# Mutating a nanobody against a Streptomyces 4'-phosphopantetheinyl transferase family protein

Target sequence, possibly one domain of the protein: MLSDLLGCGAGDIRFDRHRCPGCGRTSHGRPFIRAPRTSMELSLSRSGPYWLCAVADGVRVGADIERVRPFNAGRLARLAEAVLTGGERSYLAEVPAERLPAEFIRCWTRKEAVTKASGIGIEAAMGRLDVHPERSRALVRHSVGGCPVNTWTVHNLPSGPDHFAAVAFPAE

Starting nanobody (VHH): QVQLQESGGGLVQPGGSLRLSCAASGDVFSLFPVGWYRQSPGKQRELVATIYYNGVIIHVYSVKGRFTISRENAKNAWYLQMNSLKPEDTGVYYCHAETYGERESWGQGTQVTVSS

This is the structural model for those sequences.
Amino acid sequence: MLSDLLGCGAGDIRFDRHRCPGCGRTSHGRPFIRAPRTSMELSLSRSGPYWLCAVADGVRVGADIERVRPFNAGRLARLAEAVLTGGERSYLAEVPAERLPAEFIRCWTRKEAVTKASGIGIEAAMGRLDVHPERSRALVRHSVGGCPVNTWTVHNLPSGPDHFAAVAFPAE
Amino acid sequence: QVQLQESGGGLVQPGGSLRLSCAASGDVFSLFPVGWYRQSPGKQRELVATIYYNGVIIHVYSVKGRFTISRENAKNAWYLQMNSLKPEDTGVYYCHAETYGERESWGQGTQVTVSS
């Protein structure tokens, strides 16, 4: 698909990373296509045998896919405290206990998609980034230095009963 | 409500190609995003590819870049070009759209069979 969109052979495609807006290094910045020259943006995510690929021309994009898995109560509580905002935790408090792992993973995939699109790295803003899990498509405020976008559309894709998939891109 | 109709399915030999088409009709307020899903025998319906109005494309690599989604907004239509088809691509293919009020619509499905 990328070779068709770019009009070149697959072996001619080169990748690199942008500088991280948080630390300025390229070791964990968002990937881009360095060669051939292009305005195409991409995001990749893997969960087991499944790969999710997001591509766009001139539009920042982040994508994430996660398998729903069980958590013991202690681990889930620690993750929720580290990852979720107060509003998101309040939302989860209204959810039946058997659905809590799935709803947590749903929030997680949204936060991953947004932070991949902004390029900040996963740990920088997770507890301060509200992804509005009560909505199927949400506007998320997220500002990082060096990125002109401060509001993101985030949307969950239908992905079957065992996974959550999310995509994020600029609201405007 | 929006109604969706798939076309272009059928029987094809391994290595062959098909182009699926989806046409939307009815009260078309917002078809965003639109996409293709498939259901293989004995499995749940799974994402193949989705395209957003702004041109963002999402696809799964289980098809290894053999499939390409496109859309024609002026015609309320979108397409799935399927190349290098394999027997594991056999299944019912459904077009999908998210419509007004965050509701979704599904087509009736078109059968794709890849067999010698």

The site lies mostly on the target's β-strands. The binder's CDR2 and adjoining framework pair backbone to backbone with target W51, C53 and V55, while CDR2 side chains cover a hydrophobic patch including target A54, L157, V167 and F169. CDR1 and CDR3 meet a more polar area around target R137 and H155.

All structures and affinity changes here come from computation, not experiment. Numbering is sequential along each chain, not by an antibody scheme, and residues belong to the binder unless marked as the target's. Each design is made from and compared with the reference, meaning the best design so far.

## 1. F32Y and Y52K

F32 rests against target R137 and F169, with a backbone hydrogen bond to the arginine. Y52 hydrogen-bonds to target H155 and lies against target L157, V167 and F169.

The pair is expected to reduce affinity greatly, and no reliable binding pose emerges. Putting a charged lysine on a hydrophobic patch is a plausible cause, though the two mutations are not separated.

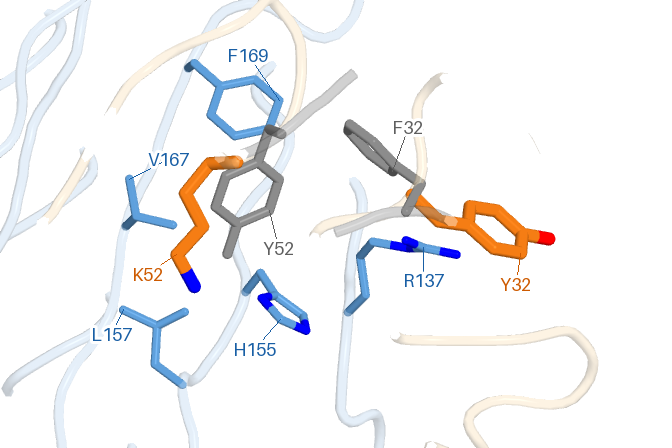
F32Y and Y52K overlaid on the reference pose, with old side chains gray, new ones orange, and target R137, H155, L157, V167 and F169 blue. Only one of the repeated predictions is pictured each time, with dashes for its possible hydrogen bonds; the text goes by what most predictions agree on, which may be fewer bonds.

## 2. Y52N

Here only Y52 changes, giving up the ring that spans target H155, L157, V167 and F169.

A large reduction in affinity is expected, again without a dependable pose. Asparagine can form hydrogen bonds, but is probably too short and polar to both reach the histidine and cover the patch.

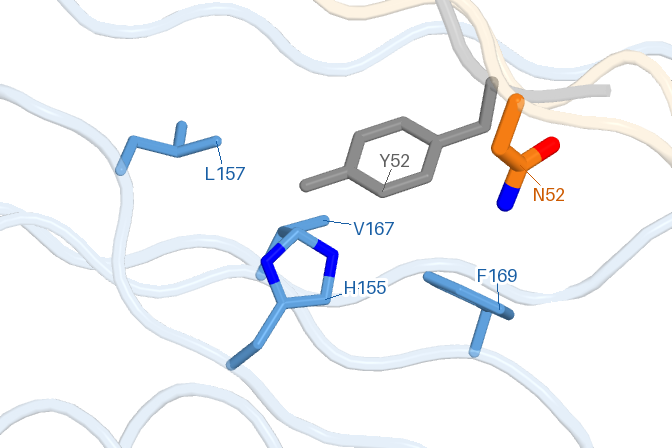
Y52N with target H155, L157, V167 and F169.

## 3. F32I

Isoleucine replaces the ring lying against target R137 and F169.

Expected affinity is about the same, so the reference keeps F32. I32 only grazes target R137, which suggests that the ring's packing contributes little in this background.

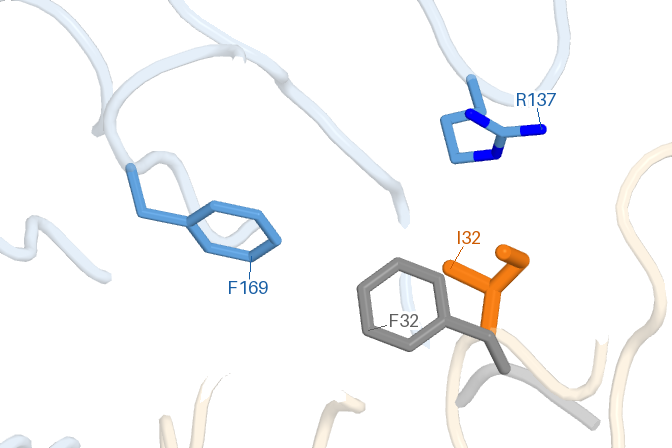
F32I with target R137 and F169.

## 4. Y52H and I58K

Y52 bonds to target H155 and shares target L157 and V167 with I58, which also touches target L52 and A54.

Together these mutations are expected to reduce affinity sharply. The complex cannot be placed with confidence, but a smaller, more polar ring and a new charge both seem poorly suited to this greasy surface.

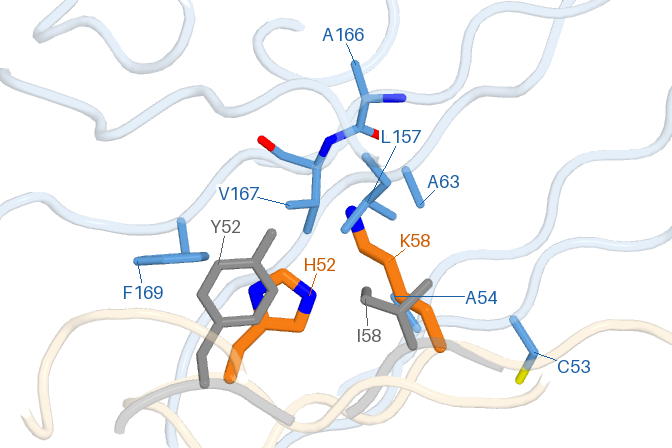
Y52H and I58K overlaid on the reference pose, near target A54, L157, V167 and F169.

## 5. Y100R

Y100, in CDR3, has no consistent contact with the target.

Arginine here is expected to enhance affinity, and this design becomes the reference. R100 makes a salt bridge with target E172 and a backbone hydrogen bond to target R137. The likely benefit is that a long, positive side chain reaches an acidic partner the tyrosine leaves unused.

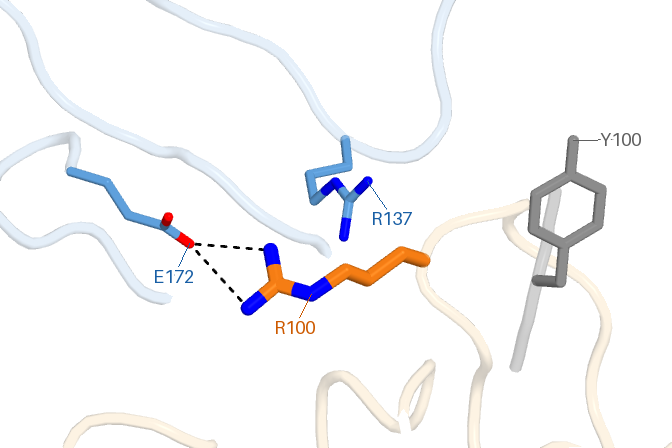
Y100R with target R137 and E172, the earlier binder overlaid on the new pose.

## 6. H59E and G101S

H59, in CDR2, touches target M1 and C53 and pairs with the latter's backbone. G101, in CDR3, has no persistent target contact.

The combination is expected to enhance affinity, and both mutations carry forward. E59 keeps the backbone bond and the contact with target M1, while S101 still has no steady partner.

Elsewhere, L47, I57 and V60 gain contacts with target L157, L5 and L52, respectively. Q44 and T50 lose their packing, and Y37 loses a hydrogen bond to target P158. The interface may settle differently, but the contacts do not show which mutation helps.

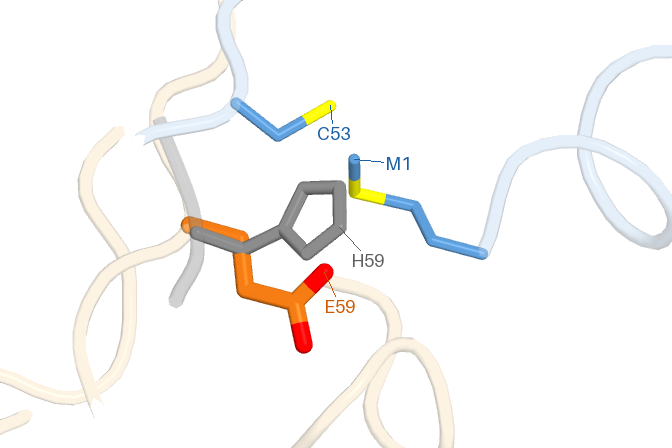
H59E with target M1 and C53.

## 7. P33N

In the reference, P33 of CDR1 only brushes target R137 and H155.

Enhanced affinity is expected, so N33 joins the reference. It hardly meets target H155, but F32 gains contact with target F169 and V56 with target V61, while I57 and I58 shed some packing. Removing proline's backbone constraint may let CDR1 sit better, since no new direct bond explains the gain.

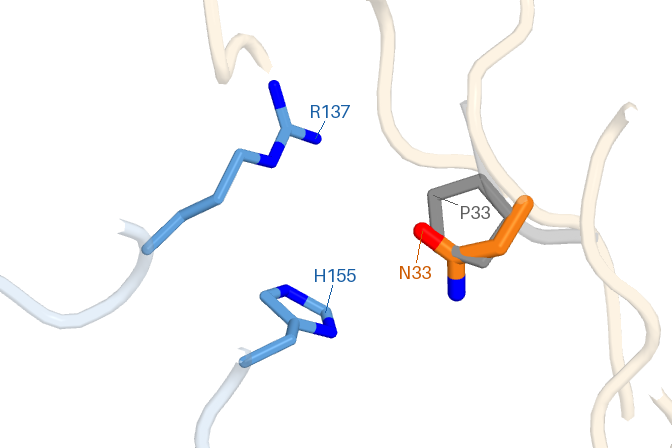
P33N with target R137 and H155.

## 8. Y53I

Y53, in CDR2, lies against target F169 and E172 in the current reference.

The mutation is expected to reduce affinity. I53 has no stable target contact, and V56 loses target V59 and V61. Hydrophobicity alone seems insufficient without the ring's reach and flat face.

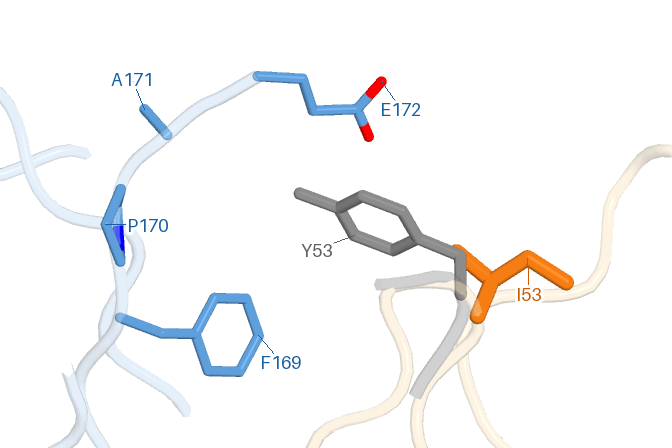
Y53I with target F169, P170, A171 and E172.

## 9. Y53T

Threonine offers a hydroxyl on a much smaller side chain where Y53 meets target F169 and E172.

Affinity is expected to fall. T53 makes no lasting contact, and regained packing by I57 and I58 apparently cannot make up for the missing ring.

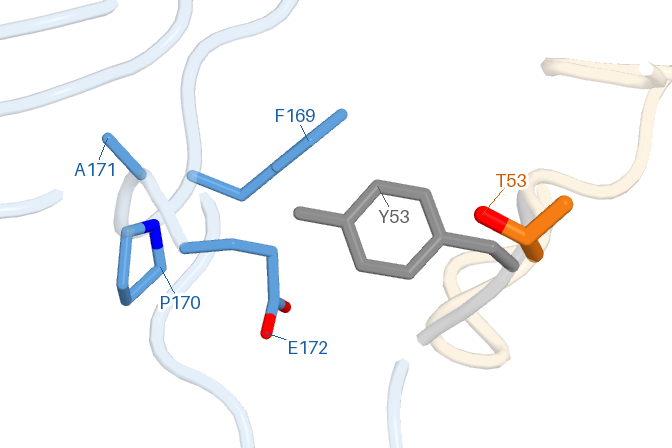
Y53T beside target F169 through E172.

## 10. I57W and E59M

Both I57 and E59 touch target M1, and their backbones pair with target V55 and C53, respectively.

This design is expected to reduce affinity. Both backbone bonds survive and W57 adds contacts with target L5 and V55, but F32 loses target F169 and V56 loses target V61. The added bulk may shift the binder at its neighbors' expense, though neither mutation is tested alone.

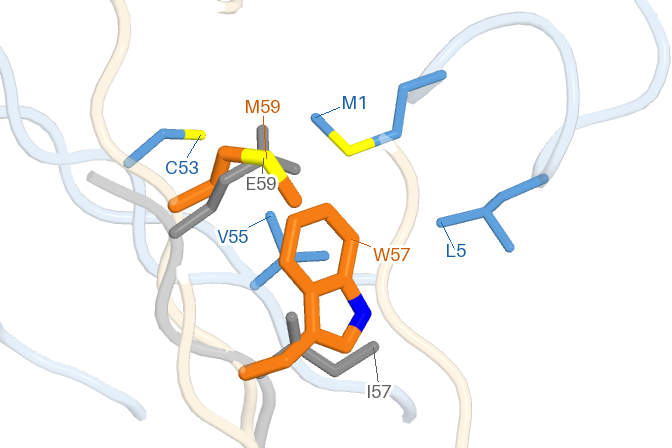
I57W and E59M with target M1, L5, C53 and V55.

## 11. Y53N

A small amide takes the place of the Y53 ring next to target F169 and E172.

The expected result is reduced affinity. N53 finds no steady partner, and V56 loses target V59. As with threonine, a short polar group probably cannot span the gap.

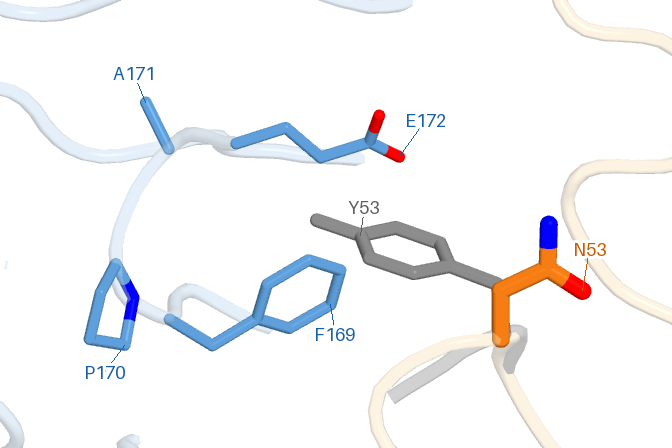
Y53N beside target F169 through E172.

## 12. N33P and I58V

N33, in faint contact with target H155, reverts to proline. I58, which sits against target A54, L157 and V167, becomes one carbon smaller.

The two are expected to reduce affinity. V58 keeps those partners and adds target L52, while P33 stays marginal. The F32 and V56 contacts gained in design 7 disappear, so the proline could account for the loss. Valine's own effect is unresolved.

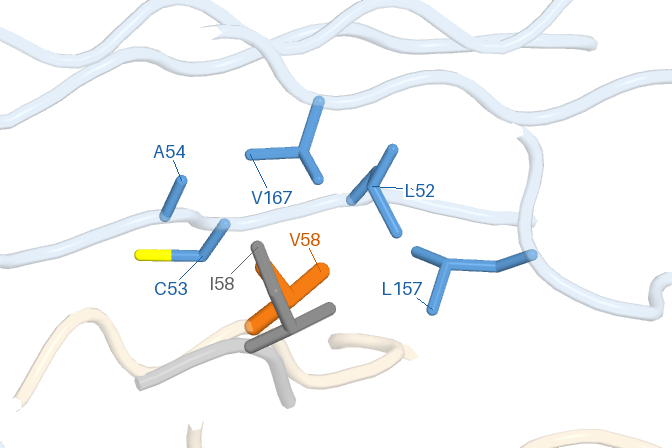
I58V with target L52, C53, A54, L157 and V167.

## 13. E59H and E102G

E59 touches target M1 and pairs with the backbone of target C53. E102, in CDR3, leans on target R137.

Affinity is expected to be essentially unchanged, and the reference stands. H59 keeps both interactions, while G102 only skims target R137. Neither glutamate looks essential, although opposing effects could cancel, so be cautious about crediting design 6 to H59E alone.

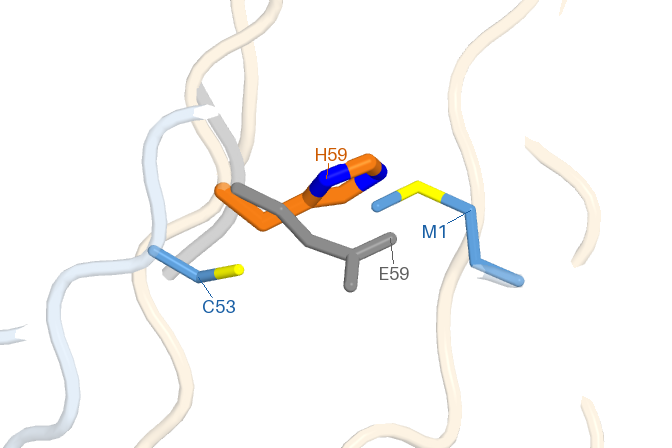
E59H with target M1 and C53.

## 14. Y53K

Lysine brings a positive charge to where Y53 contacts target F169 and the acidic target E172.

This swap is expected to reduce affinity. K53 engages neither consistently, and R100 loses its salt bridge to target E172. Every replacement tried here loses the same packing, pointing to the ring as the useful feature.

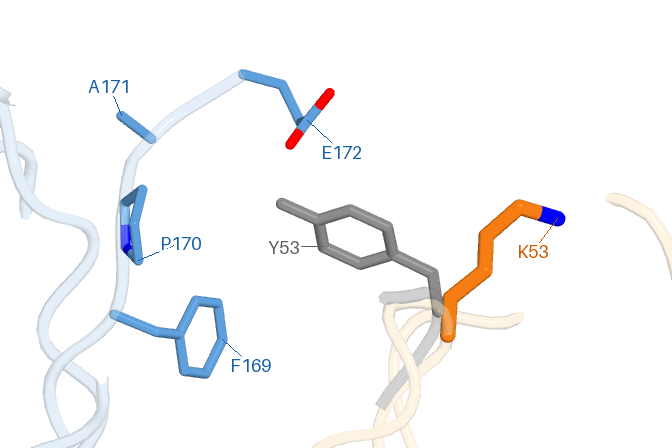
Y53K beside target F169 through E172.

## 15. Y52V and E102W

Y52 hydrogen-bonds to target H155 and covers target V167 and F169, while E102 touches target R137.

A steep drop in affinity is expected. W102 still meets target R137, but V52 retains only target F169, and neighboring Y53 loses both its partners. Given design 2, losing Y52 is the likelier cause, though tryptophan may contribute.

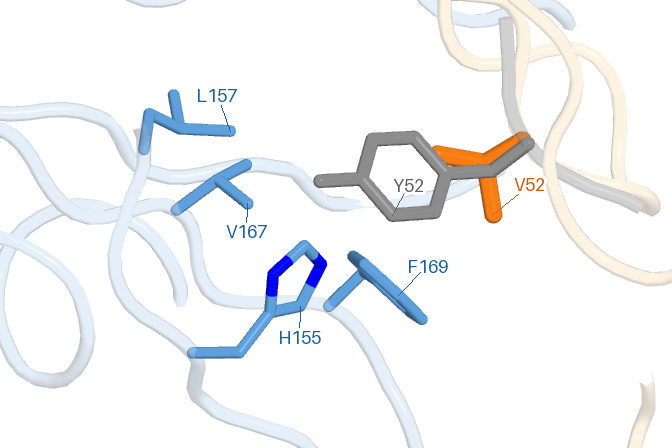
Y52V with target H155, L157, V167 and F169.

## 16. F32L and R100Q

F32 contacts target R137 and F169. R100 has its salt bridge to target E172 and backbone bond to target R137.

These mutations are expected to reduce affinity. L32 touches target R137 and H155, and Q100 keeps only the backbone bond. The E98 salt bridge and T99 backbone bond to target R137 also vanish. Since F32I is tolerated in design 3, the lost positive charge is the stronger suspect.

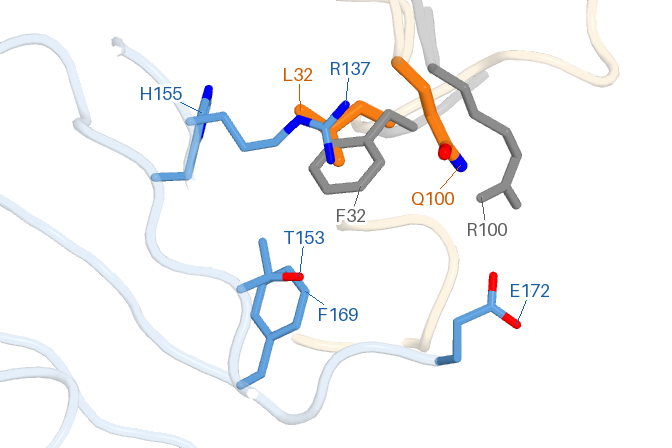
F32L and R100Q with target R137, T153, H155, F169 and E172.

## 17. I58Q

Glutamine replaces the isoleucine seated against target A54, L157 and V167.

This single mutation is expected to reduce affinity greatly. Q58 touches target L52 and V167, and Y52 loses its hydrogen bond to target H155. New salt bridges from E102 to target R135 and R137 do not compensate. Burying a polar amide in this patch is probably costly and appears to disturb nearby contacts.

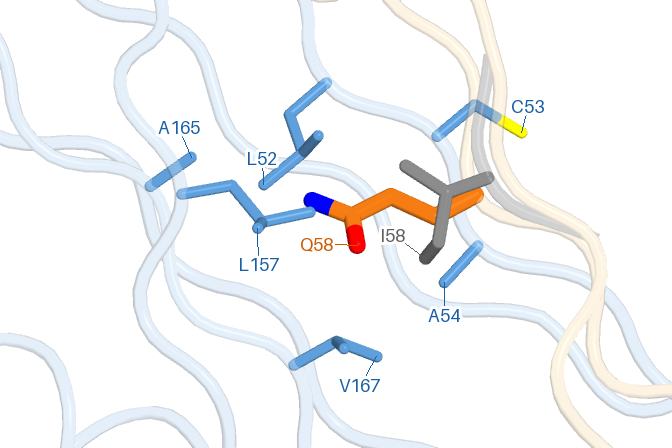
I58Q with target L52, A54, L157 and V167.

## What this target wants from a binder

The best design overall is design 7, carrying P33N, H59E, Y100R and G101S. It is expected to enhance affinity greatly over the start, and its interface is predicted with confidence.

Final sequence: QVQLQESGGGLVQPGGSLRLSCAASGDVFSLFNVGWYRQSPGKQRELVATIYYNGVIIEVYSVKGRFTISRENAKNAWYLQMNSLKPEDTGVYYCHAETRSERESWGQGTQVTVSS

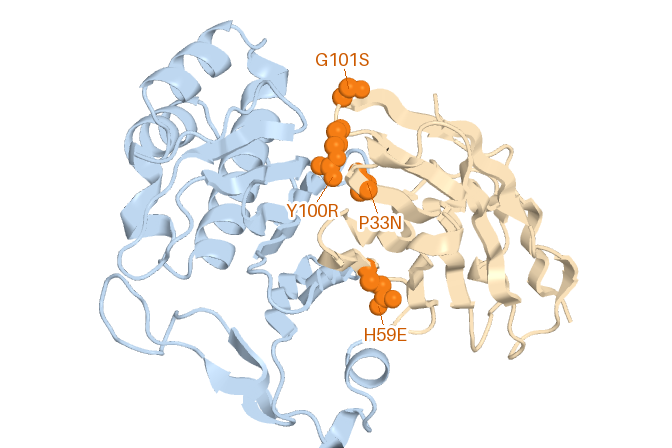
The final complex, with the target pale blue, the binder pale orange and the mutated side chains as orange spheres.

The predictions favor an aromatic and hydrophobic CDR2 core. Y52 covers the patch while bonding to target H155, Y53 lays its ring against target F169 and E172, and I58 supplies nonpolar packing on target A54, L157 and V167. Alongside them, binder positions 57, 59 and 61 pair with the target strand through their backbones.

At the polar edge, they favor arginine at 100 facing target E172, with E98 engaging target R137 and H155, and asparagine over proline at 33. Positions 32, 59 and 102 appear more tolerant.

The changes to avoid, on these predictions, are removing the tyrosine at 52 or 53 and putting a polar or charged side chain at 58. The bulkier W57 and M59 combination is also disfavored, despite its extra local contacts.